# Designing a nanobody against a GIY-YIG domain

What should a binder offer to a tyrosine displayed on a helix, with greasy neighbours on one side and a charged arginine on the other? That tyrosine is the most distinctive feature of this site on the GIY-YIG domain-containing protein from Bacilli. GIY-YIG domains are best known from nucleases. The binder is a nanobody, a single antibody domain that reaches its target mainly through three loops, CDR1 to CDR3.

Target sequence: MIAMNPLIREKLLLLPELPGCYLMEDLSGNVISVGKAKRLKRRVHSYFTGMHHPKTAKLVSEISNFTFIVTSSNVDALILEMHLIKRYRPKFNRLLKDDISSHPD

Starting nanobody: QVQLQESGGGLVQAGGSLRLSCAASGTDISDDIAGWYRQAPGKEREFVATIISDSLLLYADSVKGRFTISRDNAKNTVYLQMNSLKPEDTAVYYCAVLLLGRHPRLYWGQGTQVTVSS

Predicted complex (target, then binder):
Amino acid sequence: MIAMNPLIREKLLLLPELPGCYLMEDLSGNVISVGKAKRLKRRVHSYFTGMHHPKTAKLVSEISNFTFIVTSSNVDALILEMHLIKRYRPKFNRLLKDDISSHPD
Amino acid sequence: QVQLQESGGGLVQAGGSLRLSCAASGTDISDDIAGWYRQAPGKEREFVATIISDSLLLYADSVKGRFTISRDNAKNTVYLQMNSLKPEDTAVYYCAVLLLGRHPRLYWGQGTQVTVSS
Repeated sequence: MIAMNPLIREKLLLLPELPGCYLMEDLSGNVISVGKAKRLKRRVHSYFTGMHHPKTAKLVSEISNFTFIVTSSNVDALILEMHLIKRYRPKFNRLLKDDISSHPD
Repeated sequence: QVQLQESGGGLVQAGGSLRLSCAASGTDISDDIAGWYRQAPGKEREFVATIISDSLLLYADSVKGRFTISRDNAKNTVYLQMNSLKPEDTAVYYCAVLLLGRHPRLYWGQGTQVTVSS
């Protein structure tokens, strides 16, 4: 069951179809995953719909909030993503480091 | 508590220059990611520039070579130097700061109008 978190539902409506990065937070506010997208709205919505591989499902079960930032291109999103991963060293980016499919876009 | 105050907008002729300022209060933004966005009437807000670090600057293709983002940590202020302005640069310009603390938070300024006449 996807928990009905009104904050998540409201923020999902605000996501644009633009490239950028997102930061997933757990209940304590810790950054647990950072990702990039060519289309932020499509990518972030996908975490809260459909089936997920077991590793991604574990991540999704811990998400309580997210923040996003728009960039001009997918290349710029990649650069920003790398910087944010280095800064936060998120749990699920380390656990999924050898699996590029954790960032399909 | 955290506030971002833009200034420096105005009316300018094509080919002219403006310098936008974004003064932060309530927190030190020296180690954070700052950027500029703009929104023309009837359009979505679009990315202009980001300063990730002093050596890592990102720009929209439409402004490369004309705009420069910079930061003065002593003044807790982010700048956007806009040269060779064109009528299509007309928009409300917004400062944004992603505070990189334990709980990352994105803050926005109120916006400053830039109008470039032909």

Residues are numbered sequentially along each chain. The tyrosine is the target's Tyr88. Around it lie helix residues Asp76, Ile79, Leu80, His83, Leu84 and Arg87, strand residues including Leu23, Glu25 and Val70, and a loop around Asn30. In the starting model, the binder's CDR3 spans Tyr88, Glu25 and the loop, CDR2 lies along the helix, and framework residues Tyr37 and Phe47 cover Val70.

Structures and binding effects alike are computed estimates that still need confirming by experiment. Each trial is compared with the reference, the best design so far.

## 1. Isoleucine 33 and proline 104

Problem: The changes are isoleucine 33 to leucine in CDR1 and proline 104 to serine in CDR3. Ile33 only grazes the target's Leu80 and its neighbours. Pro104 packs against the target's Leu23, Glu25, Val31 and Tyr88, and its backbone hydrogen-bonds to Thr67. Can serine stand in for proline?

Solution: The pair ranks far lower, and the reference stays. The model gives no reliable placement, so new contacts cannot be read. Serine lacks proline's stiff ring, which may matter here, but the trial does not separate the two changes.

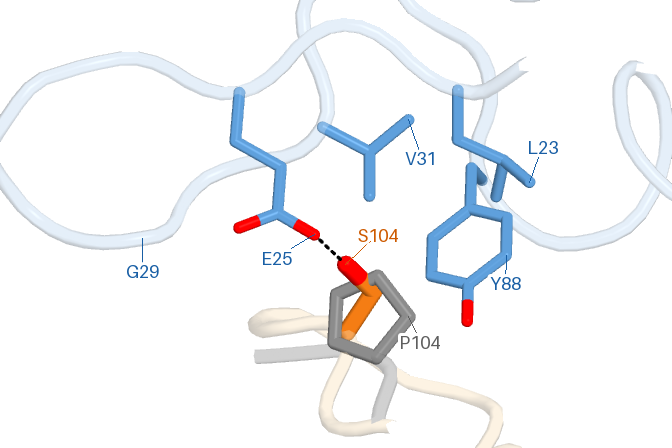
Close-up of proline 104 to serine, old side chain gray and new one orange, with the target's Leu23, Glu25, Gly29, Val31 and Tyr88 in blue. These views use one predicted model apiece and draw its polar contacts as dashes; a bond that most other predictions lack is treated as absent in the text.

## 2. Isoleucine 52 and arginine 102

Problem: Isoleucine 52 becomes threonine in CDR2, and arginine 102 becomes tyrosine in CDR3. Ile52 packs on the target's Leu80 and His83, while the Arg102 side chain hydrogen-bonds to Asn30. What happens when both are replaced?

Solution: Predicted affinity falls sharply, so the reference is unchanged. No dependable pose emerges to show what the new residues touch. Threonine is smaller and more polar than isoleucine, a likely poor match for Leu80, though the share owed to tyrosine is unknown.

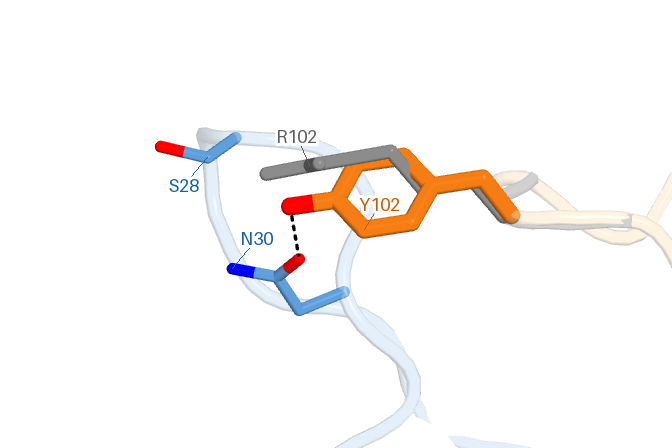
Close-up of arginine 102 to tyrosine, with the target's Ser28 and Asn30.

## 3. Leucine 100 and leucine 106

Problem: In CDR3, leucine 100 changes to arginine and leucine 106 to isoleucine. Leu100 packs on the target's Tyr88 and makes a backbone hydrogen bond to Arg87. Leu106 lightly brushes Thr67 and Phe68. Does a positive charge suit position 100?

Solution: This trial is predicted to be very harmful, and the reference stands. The modelled complex is too uncertain for contacts to be assigned. Arginine would bring its charge close to the target's own Arg87, so repulsion is a plausible factor, with the second change not ruled out.

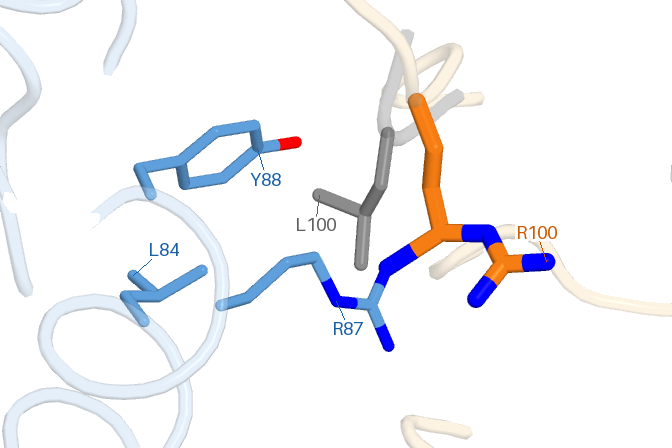
Close-up of leucine 100 to arginine, with the target's Leu84, Arg87 and Tyr88.

## 4. Leucine 98

Problem: A single change, leucine 98 to tyrosine, tests the base of CDR3. Leu98 makes only light contact with the target's Leu23 and Thr67. Is there room for an aromatic ring?

Solution: The variant is predicted to bind much more weakly, and leucine is kept. Its placement is not trustworthy enough to describe new contacts. Tyrosine is larger and carries a polar hydroxyl, and either property could be at fault. As the only change, it does account for the drop.

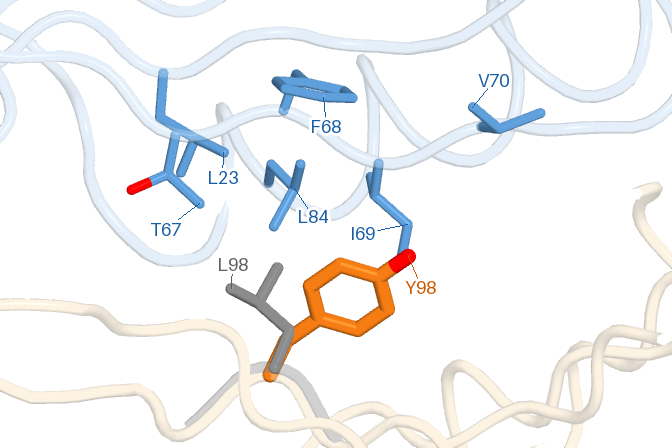
Close-up of leucine 98 to tyrosine, laid onto the earlier design's pose, with the target's Leu23, Thr67, Phe68, Ile69, Val70 and Leu84.

## 5. Aspartate 31 and isoleucine 33

Problem: Two CDR1 changes come together: aspartate 31 to glutamate and isoleucine 33 to leucine. Asp31 has no steady contact with the target, and Ile33 skims Ile69, Leu80, His83 and Leu84. Can a reshaped greasy side chain do better?

Solution: The trial ranks lower, and the reference does not move. Leu33 now packs on the target's Leu80, while Glu31 still touches nothing steadily. The firmer contact does not translate into a better prediction, and the contacts do not explain why.

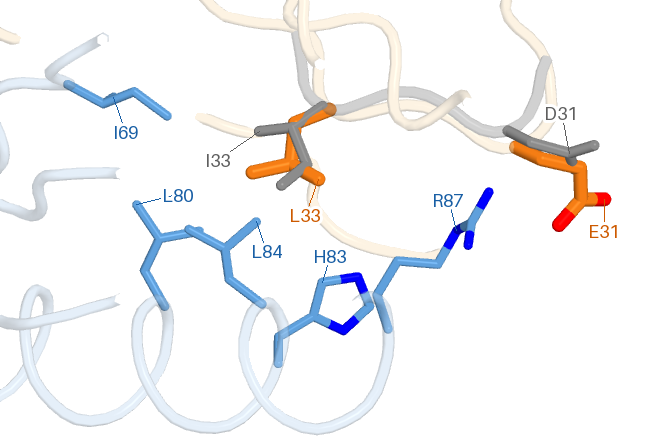
Close-up of isoleucine 33 to leucine and aspartate 31 to glutamate, with the target's Ile69, Leu80, His83, Leu84 and Arg87.

## 6. Glycine 101 and arginine 102

Problem: Glycine 101 changes to threonine and arginine 102 to leucine, side by side in CDR3. Gly101 hydrogen-bonds to the target's Tyr88 through its backbone, and the Arg102 side chain does so to Asn30. Can this stretch become greasier?

Solution: Predicted affinity falls, and neither change is kept. The pose is not clear enough to reveal replacement contacts. Leucine cannot form a side-chain hydrogen bond to Asn30, which probably contributes, but threonine may share the blame.

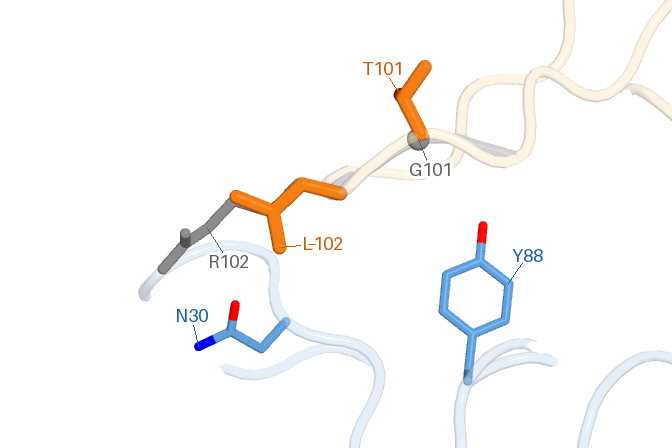
Close-up of arginine 102 to leucine and glycine 101 to threonine, with the target's Asn30 and Tyr88.

## 7. Aspartate 31 and glycine 101

Problem: Here aspartate 31 becomes serine and glycine 101 becomes lysine. Asp31 has no steady target contact, and Gly101 offers its backbone to the target's Tyr88. Does the loop accept a long, charged side chain?

Solution: The pair is predicted to be harmless, ranking about level with the reference, which is retained. Lys101 keeps the backbone hydrogen bond to Tyr88, and Ser31 remains without steady contact. Preserving that bond probably helps explain the neutral result.

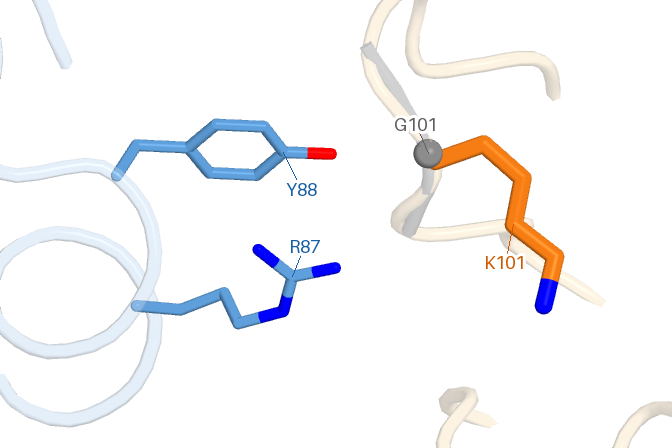
Close-up of glycine 101 to lysine, with the target's Arg87 and Tyr88.

## 8. Leucine 98 and arginine 102

Problem: The CDR3 changes are leucine 98 to glutamate and arginine 102 to lysine. Leu98 touches the target's Leu23 and Thr67 lightly, and Arg102 hydrogen-bonds to Asn30. Is keeping the positive charge at 102 enough when 98 turns acidic?

Solution: No: the trial ranks far lower, and the reference remains. The new contacts cannot be resolved with confidence. A charged glutamate is a likely misfit beside greasy Leu23, although lysine's own effect stays hidden.

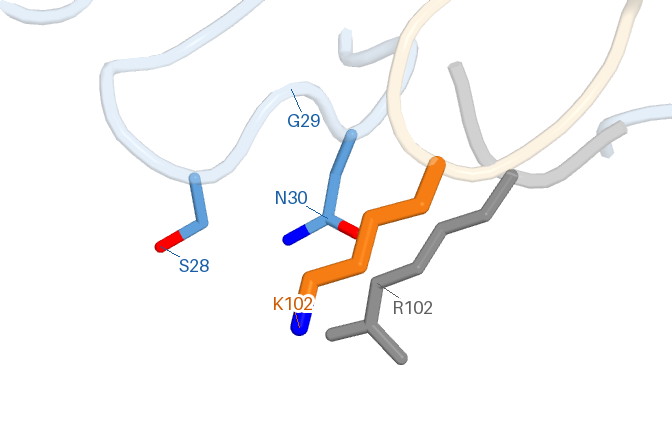
Close-up of arginine 102 to lysine, with the target's Ser28, Gly29 and Asn30.

## 9. Tyrosine 59 and leucine 100

Problem: Tyrosine 59, beside CDR2, changes to tryptophan, and leucine 100 changes to serine. Tyr59 just reaches the target's Ser72 and Asp76. Leu100 packs on Tyr88 and bonds to Arg87 through its backbone. Can a small polar residue sit against Tyr88?

Solution: The combination is predicted to bind much more weakly, leaving the reference in place. The model does not settle on a usable arrangement. Serine gives up most of leucine's greasy surface, a probable loss against Tyr88, but tryptophan's part is not isolated.

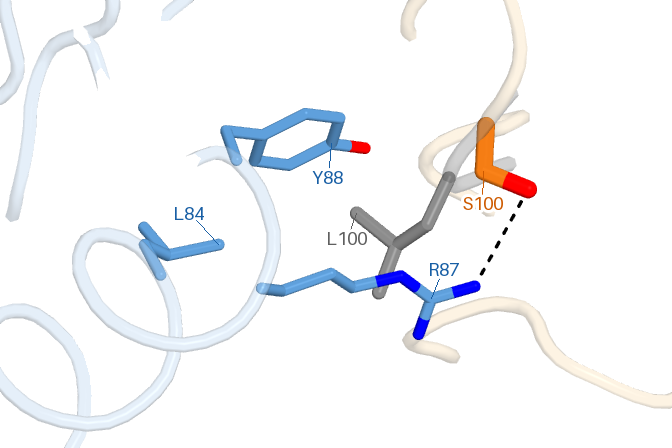
Close-up of leucine 100 to serine, with the target's Leu84, Arg87 and Tyr88.

## 10. Leucine 58

Problem: Leucine 58 to asparagine is the only change. In CDR2, Leu58 packs on the target's Asp76. With an acid as its neighbour, might a polar side chain be preferable?

Solution: It is predicted to be strongly harmful, and leucine stays. No credible pose shows asparagine's contacts. The effect belongs to this change alone, and the likely loss is leucine's greasy surface, which asparagine does not replace.

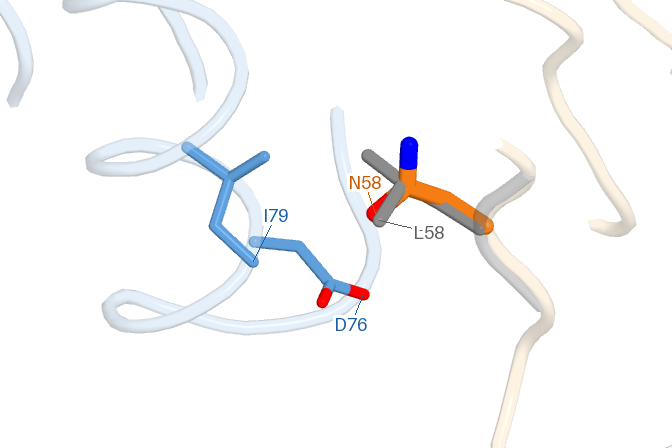
Close-up of leucine 58 to asparagine, laid onto the earlier design's pose, with the target's Asp76 and Ile79.

## 11. Isoleucine 33 and leucine 56

Problem: Isoleucine 33 changes to leucine, and leucine 56 in CDR2 to threonine. Ile33 has only weak contact around the target's Leu80, while Leu56 packs on Ile79. Does one contact compensate for the other?

Solution: The trial ranks lower, so both changes are dropped. Leu33 packs on Leu80, but Thr56 only grazes Ile79. Threonine's smaller greasy surface may explain that weaker contact. How the penalty divides between the positions is unknown.

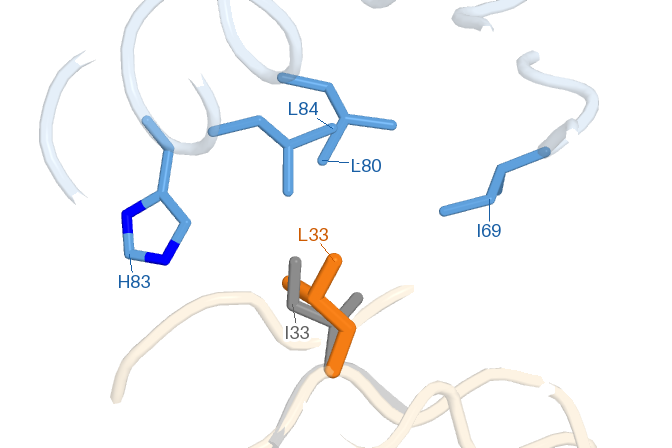
Close-up of isoleucine 33 to leucine, with the target's Ile69, Leu80, His83 and Leu84.

## 12. Leucine 58 and proline 104

Problem: Both changes keep a greasy side chain: leucine 58 to isoleucine and proline 104 to leucine. Leu58 packs on the target's Asp76. Pro104 packs on Leu23, Glu25, Val31 and Tyr88, with a backbone hydrogen bond to Thr67. Is greasiness sufficient?

Solution: Predicted affinity falls steeply, and the reference holds. The replacement contacts remain unreadable. Leucine lacks proline's rigid ring, a possible reason that does not depend on greasiness, though isoleucine could also be responsible.

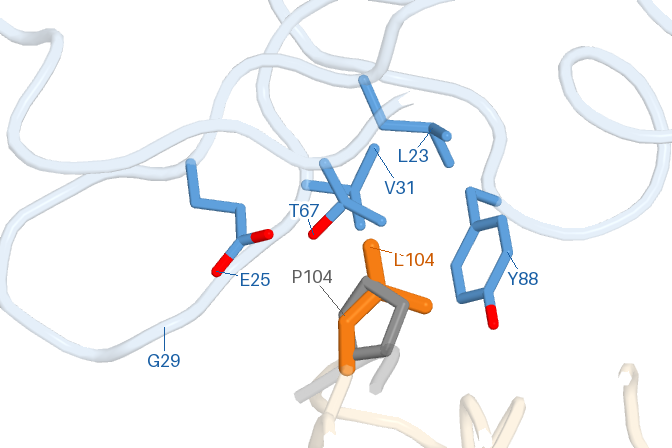
Close-up of proline 104 to leucine, with the target's Leu23, Glu25, Gly29, Val31, Thr67 and Tyr88.

## 13. Leucine 98 and proline 104

Problem: Leucine 98 becomes methionine, and proline 104 becomes asparagine. Leu98 lightly meets the target's Leu23 and Thr67, while Pro104 packs across Leu23, Glu25, Val31 and Tyr88 and bonds to Thr67 through its backbone. Can CDR3 absorb both?

Solution: The pair is predicted to be very harmful, and the reference is untouched. Its docking is too uncertain to list contacts. Asparagine is polar and lacks proline's ring, a plausible weakness, but methionine's contribution cannot be separated.

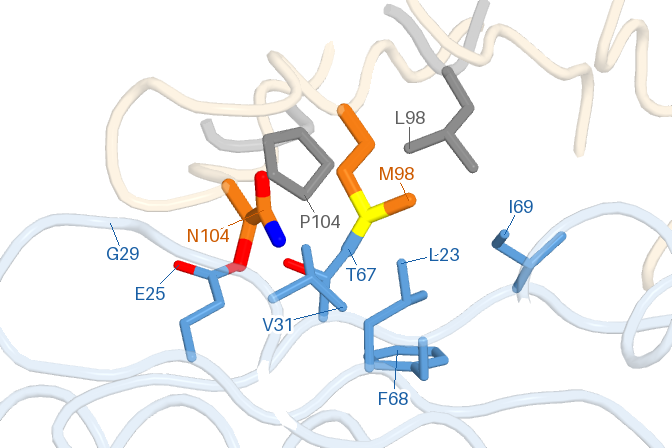
Close-up of proline 104 to asparagine and leucine 98 to methionine, with the target's Leu23, Glu25, Gly29, Val31, Thr67, Phe68 and Ile69.

## 14. Serine 53 and serine 55

Problem: In CDR2, serine 53 changes to threonine and serine 55 to glycine. Neither serine has a steady contact with the target. Can positions at the margin matter?

Solution: Yes: the pair ranks higher and becomes the new reference, carrying Thr53 and Gly55. Thr53 lightly touches the target's His83, Gly55 touches nothing steadily, and Leu100 gains a backbone hydrogen bond to Tyr88. Threonine's extra methyl may aid the first contact, but credit cannot be divided.

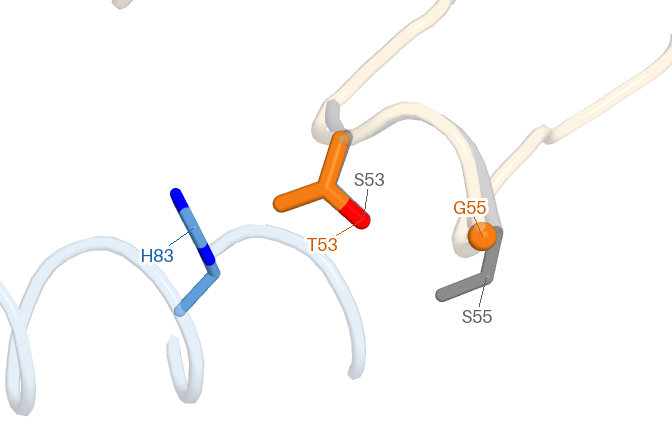
Close-up of serine 53 to threonine and serine 55 to glycine, with the target's His83.

## 15. Isoleucine 33 and leucine 99

Problem: Isoleucine 33 is trimmed to valine, and leucine 99 in CDR3 becomes isoleucine. Ile33 hovers near the target's Leu80, and Leu99 only brushes Tyr88. Does a subtle reshaping of greasy residues register?

Solution: Predicted affinity rises, and both changes join the reference. Val33 packs on Leu80, and Ile99 still brushes Tyr88. Leu100 gains packing on Leu84 but loses its backbone bond to Tyr88, and Pro104 no longer packs on Glu25. Valine's smaller size may suit the site, though the gain belongs to the pair.

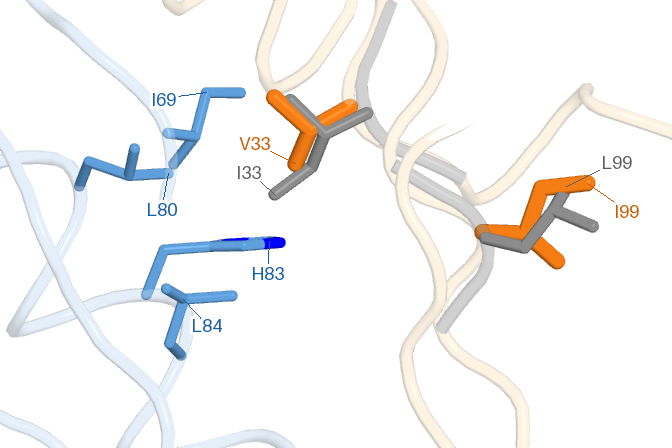
Close-up of isoleucine 33 to valine and leucine 99 to isoleucine, with the target's Ile69, Leu80, His83 and Leu84.

## 16. Valine 33 and leucine 58

Problem: Valine 33 changes to serine and leucine 58 to glutamine. In the current reference, Val33 packs on the target's Leu80, and Leu58 on Asp76 and Ile79. Will polar side chains serve at both places?

Solution: The trial ranks far lower, and the reference keeps Val33 and Leu58. No firm binding arrangement is available for inspection. Both changes swap greasy surface for polar groups, the likely problem, without showing which costs more.

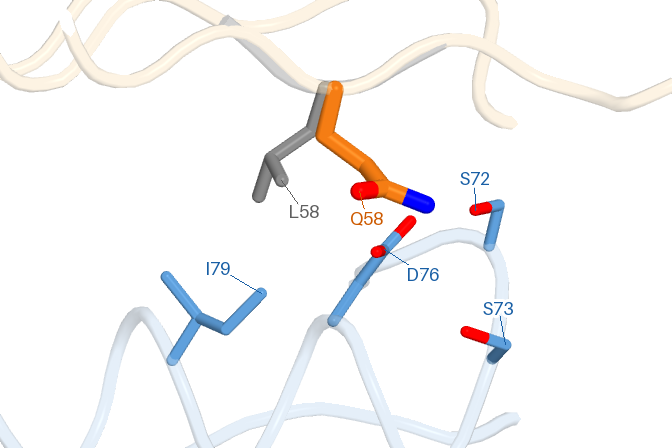
Close-up of leucine 58 to glutamine, laid onto the earlier design's pose, with the target's Ser72, Ser73, Asp76 and Ile79.

## 17. Isoleucine 99

Problem: Isoleucine 99 to arginine is tested alone. Ile99 makes only slight contact with the target's Tyr88. What does a long, charged residue do at this edge?

Solution: It is predicted to bind more tightly and becomes the reference. Arg99 itself has no steady target contact. Nearby, His103 gains a side-chain hydrogen bond to Glu25 and a backbone-to-backbone one with Gly29, replacing its side-chain bond to Gly29's backbone. Leu100 loses its backbone bond to Arg87, and Arg102 its bond to Asn30. Arginine may simply tolerate water better than isoleucine, but the contacts do not settle the cause.

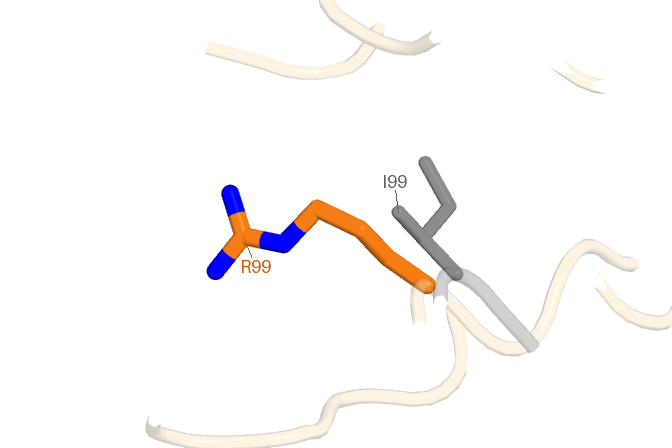
Close-up of isoleucine 99 to arginine, with no target residue close enough to be drawn.

## 18. Glycine 101

Problem: Glycine 101 to tryptophan is the sole change. Gly101 has no side chain beyond hydrogen, and its backbone hydrogen-bonds to the target's Tyr88. Could a large aromatic add useful contact?

Solution: The variant ranks far lower, and glycine remains. Trp101 barely reaches Arg87 and Tyr88, and the backbone bond from 101 is gone, even though Leu100 gains backbone bonds to both target residues. Tryptophan's bulk may disturb the loop in a way that flexible lysine did not.

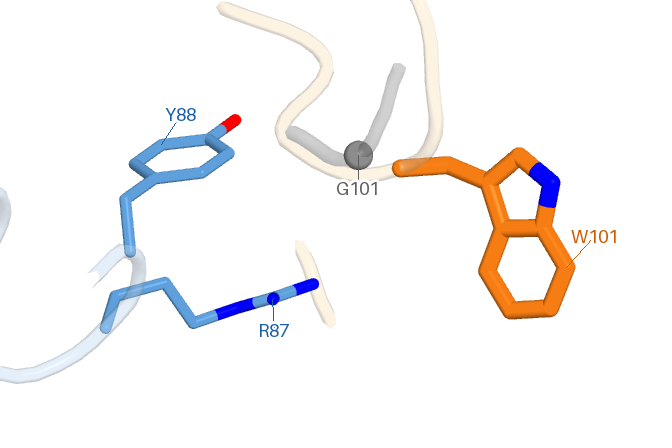
Close-up of glycine 101 to tryptophan, with the target's Arg87 and Tyr88.

## The overall best and what the target wants

The best design is the one from trial 17, with Val33, Thr53, Gly55 and Arg99. It ranks far higher than the starting nanobody.

Final nanobody: QVQLQESGGGLVQAGGSLRLSCAASGTDISDDVAGWYRQAPGKEREFVATIITDGLLLYADSVKGRFTISRDNAKNTVYLQMNSLKPEDTAVYYCAVLRLGRHPRLYWGQGTQVTVSS

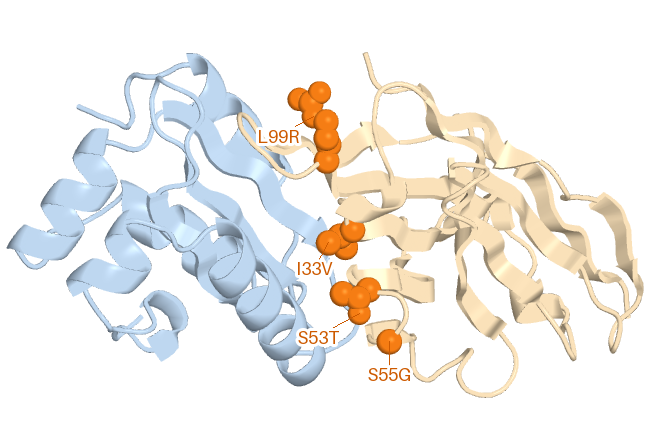
The whole final complex, target pale blue and binder pale orange, with side chains that differ from the start as orange spheres.

The predictions favor a greasy surface along the target's helix. Binder positions 33, 52, 56 and 58 meet Leu80, His83, Ile79 and Asp76 there. Leucine at 58 has the clearest support, since asparagine alone is strongly harmful. At 33, valine appears in a better pair, while leucine and serine appear only in worse ones. Threonine at 52 or 56 also comes only in losing pairs.

Around Tyr88, keep leucine at 100 and a small or flexible residue at 101: tryptophan there is harmful by itself, while lysine is harmless alongside serine 31. Leucine 98 should stay, as tyrosine alone is costly. Proline 104 looks important, because serine, leucine and asparagine all accompany large losses, though never alone.

Toward the target's loop and Glu25, Arg102, His103 and Arg105 supply polar contacts, with Arg105 forming a salt bridge to Glu25. Tyrosine, leucine and lysine at 102 all belong to losing pairs, so arginine is the cautious choice. At the edge, position 99 favors arginine even without direct contact. Above all, avoid polar replacements in the greasy core and bulky aromatics at 98 or 101.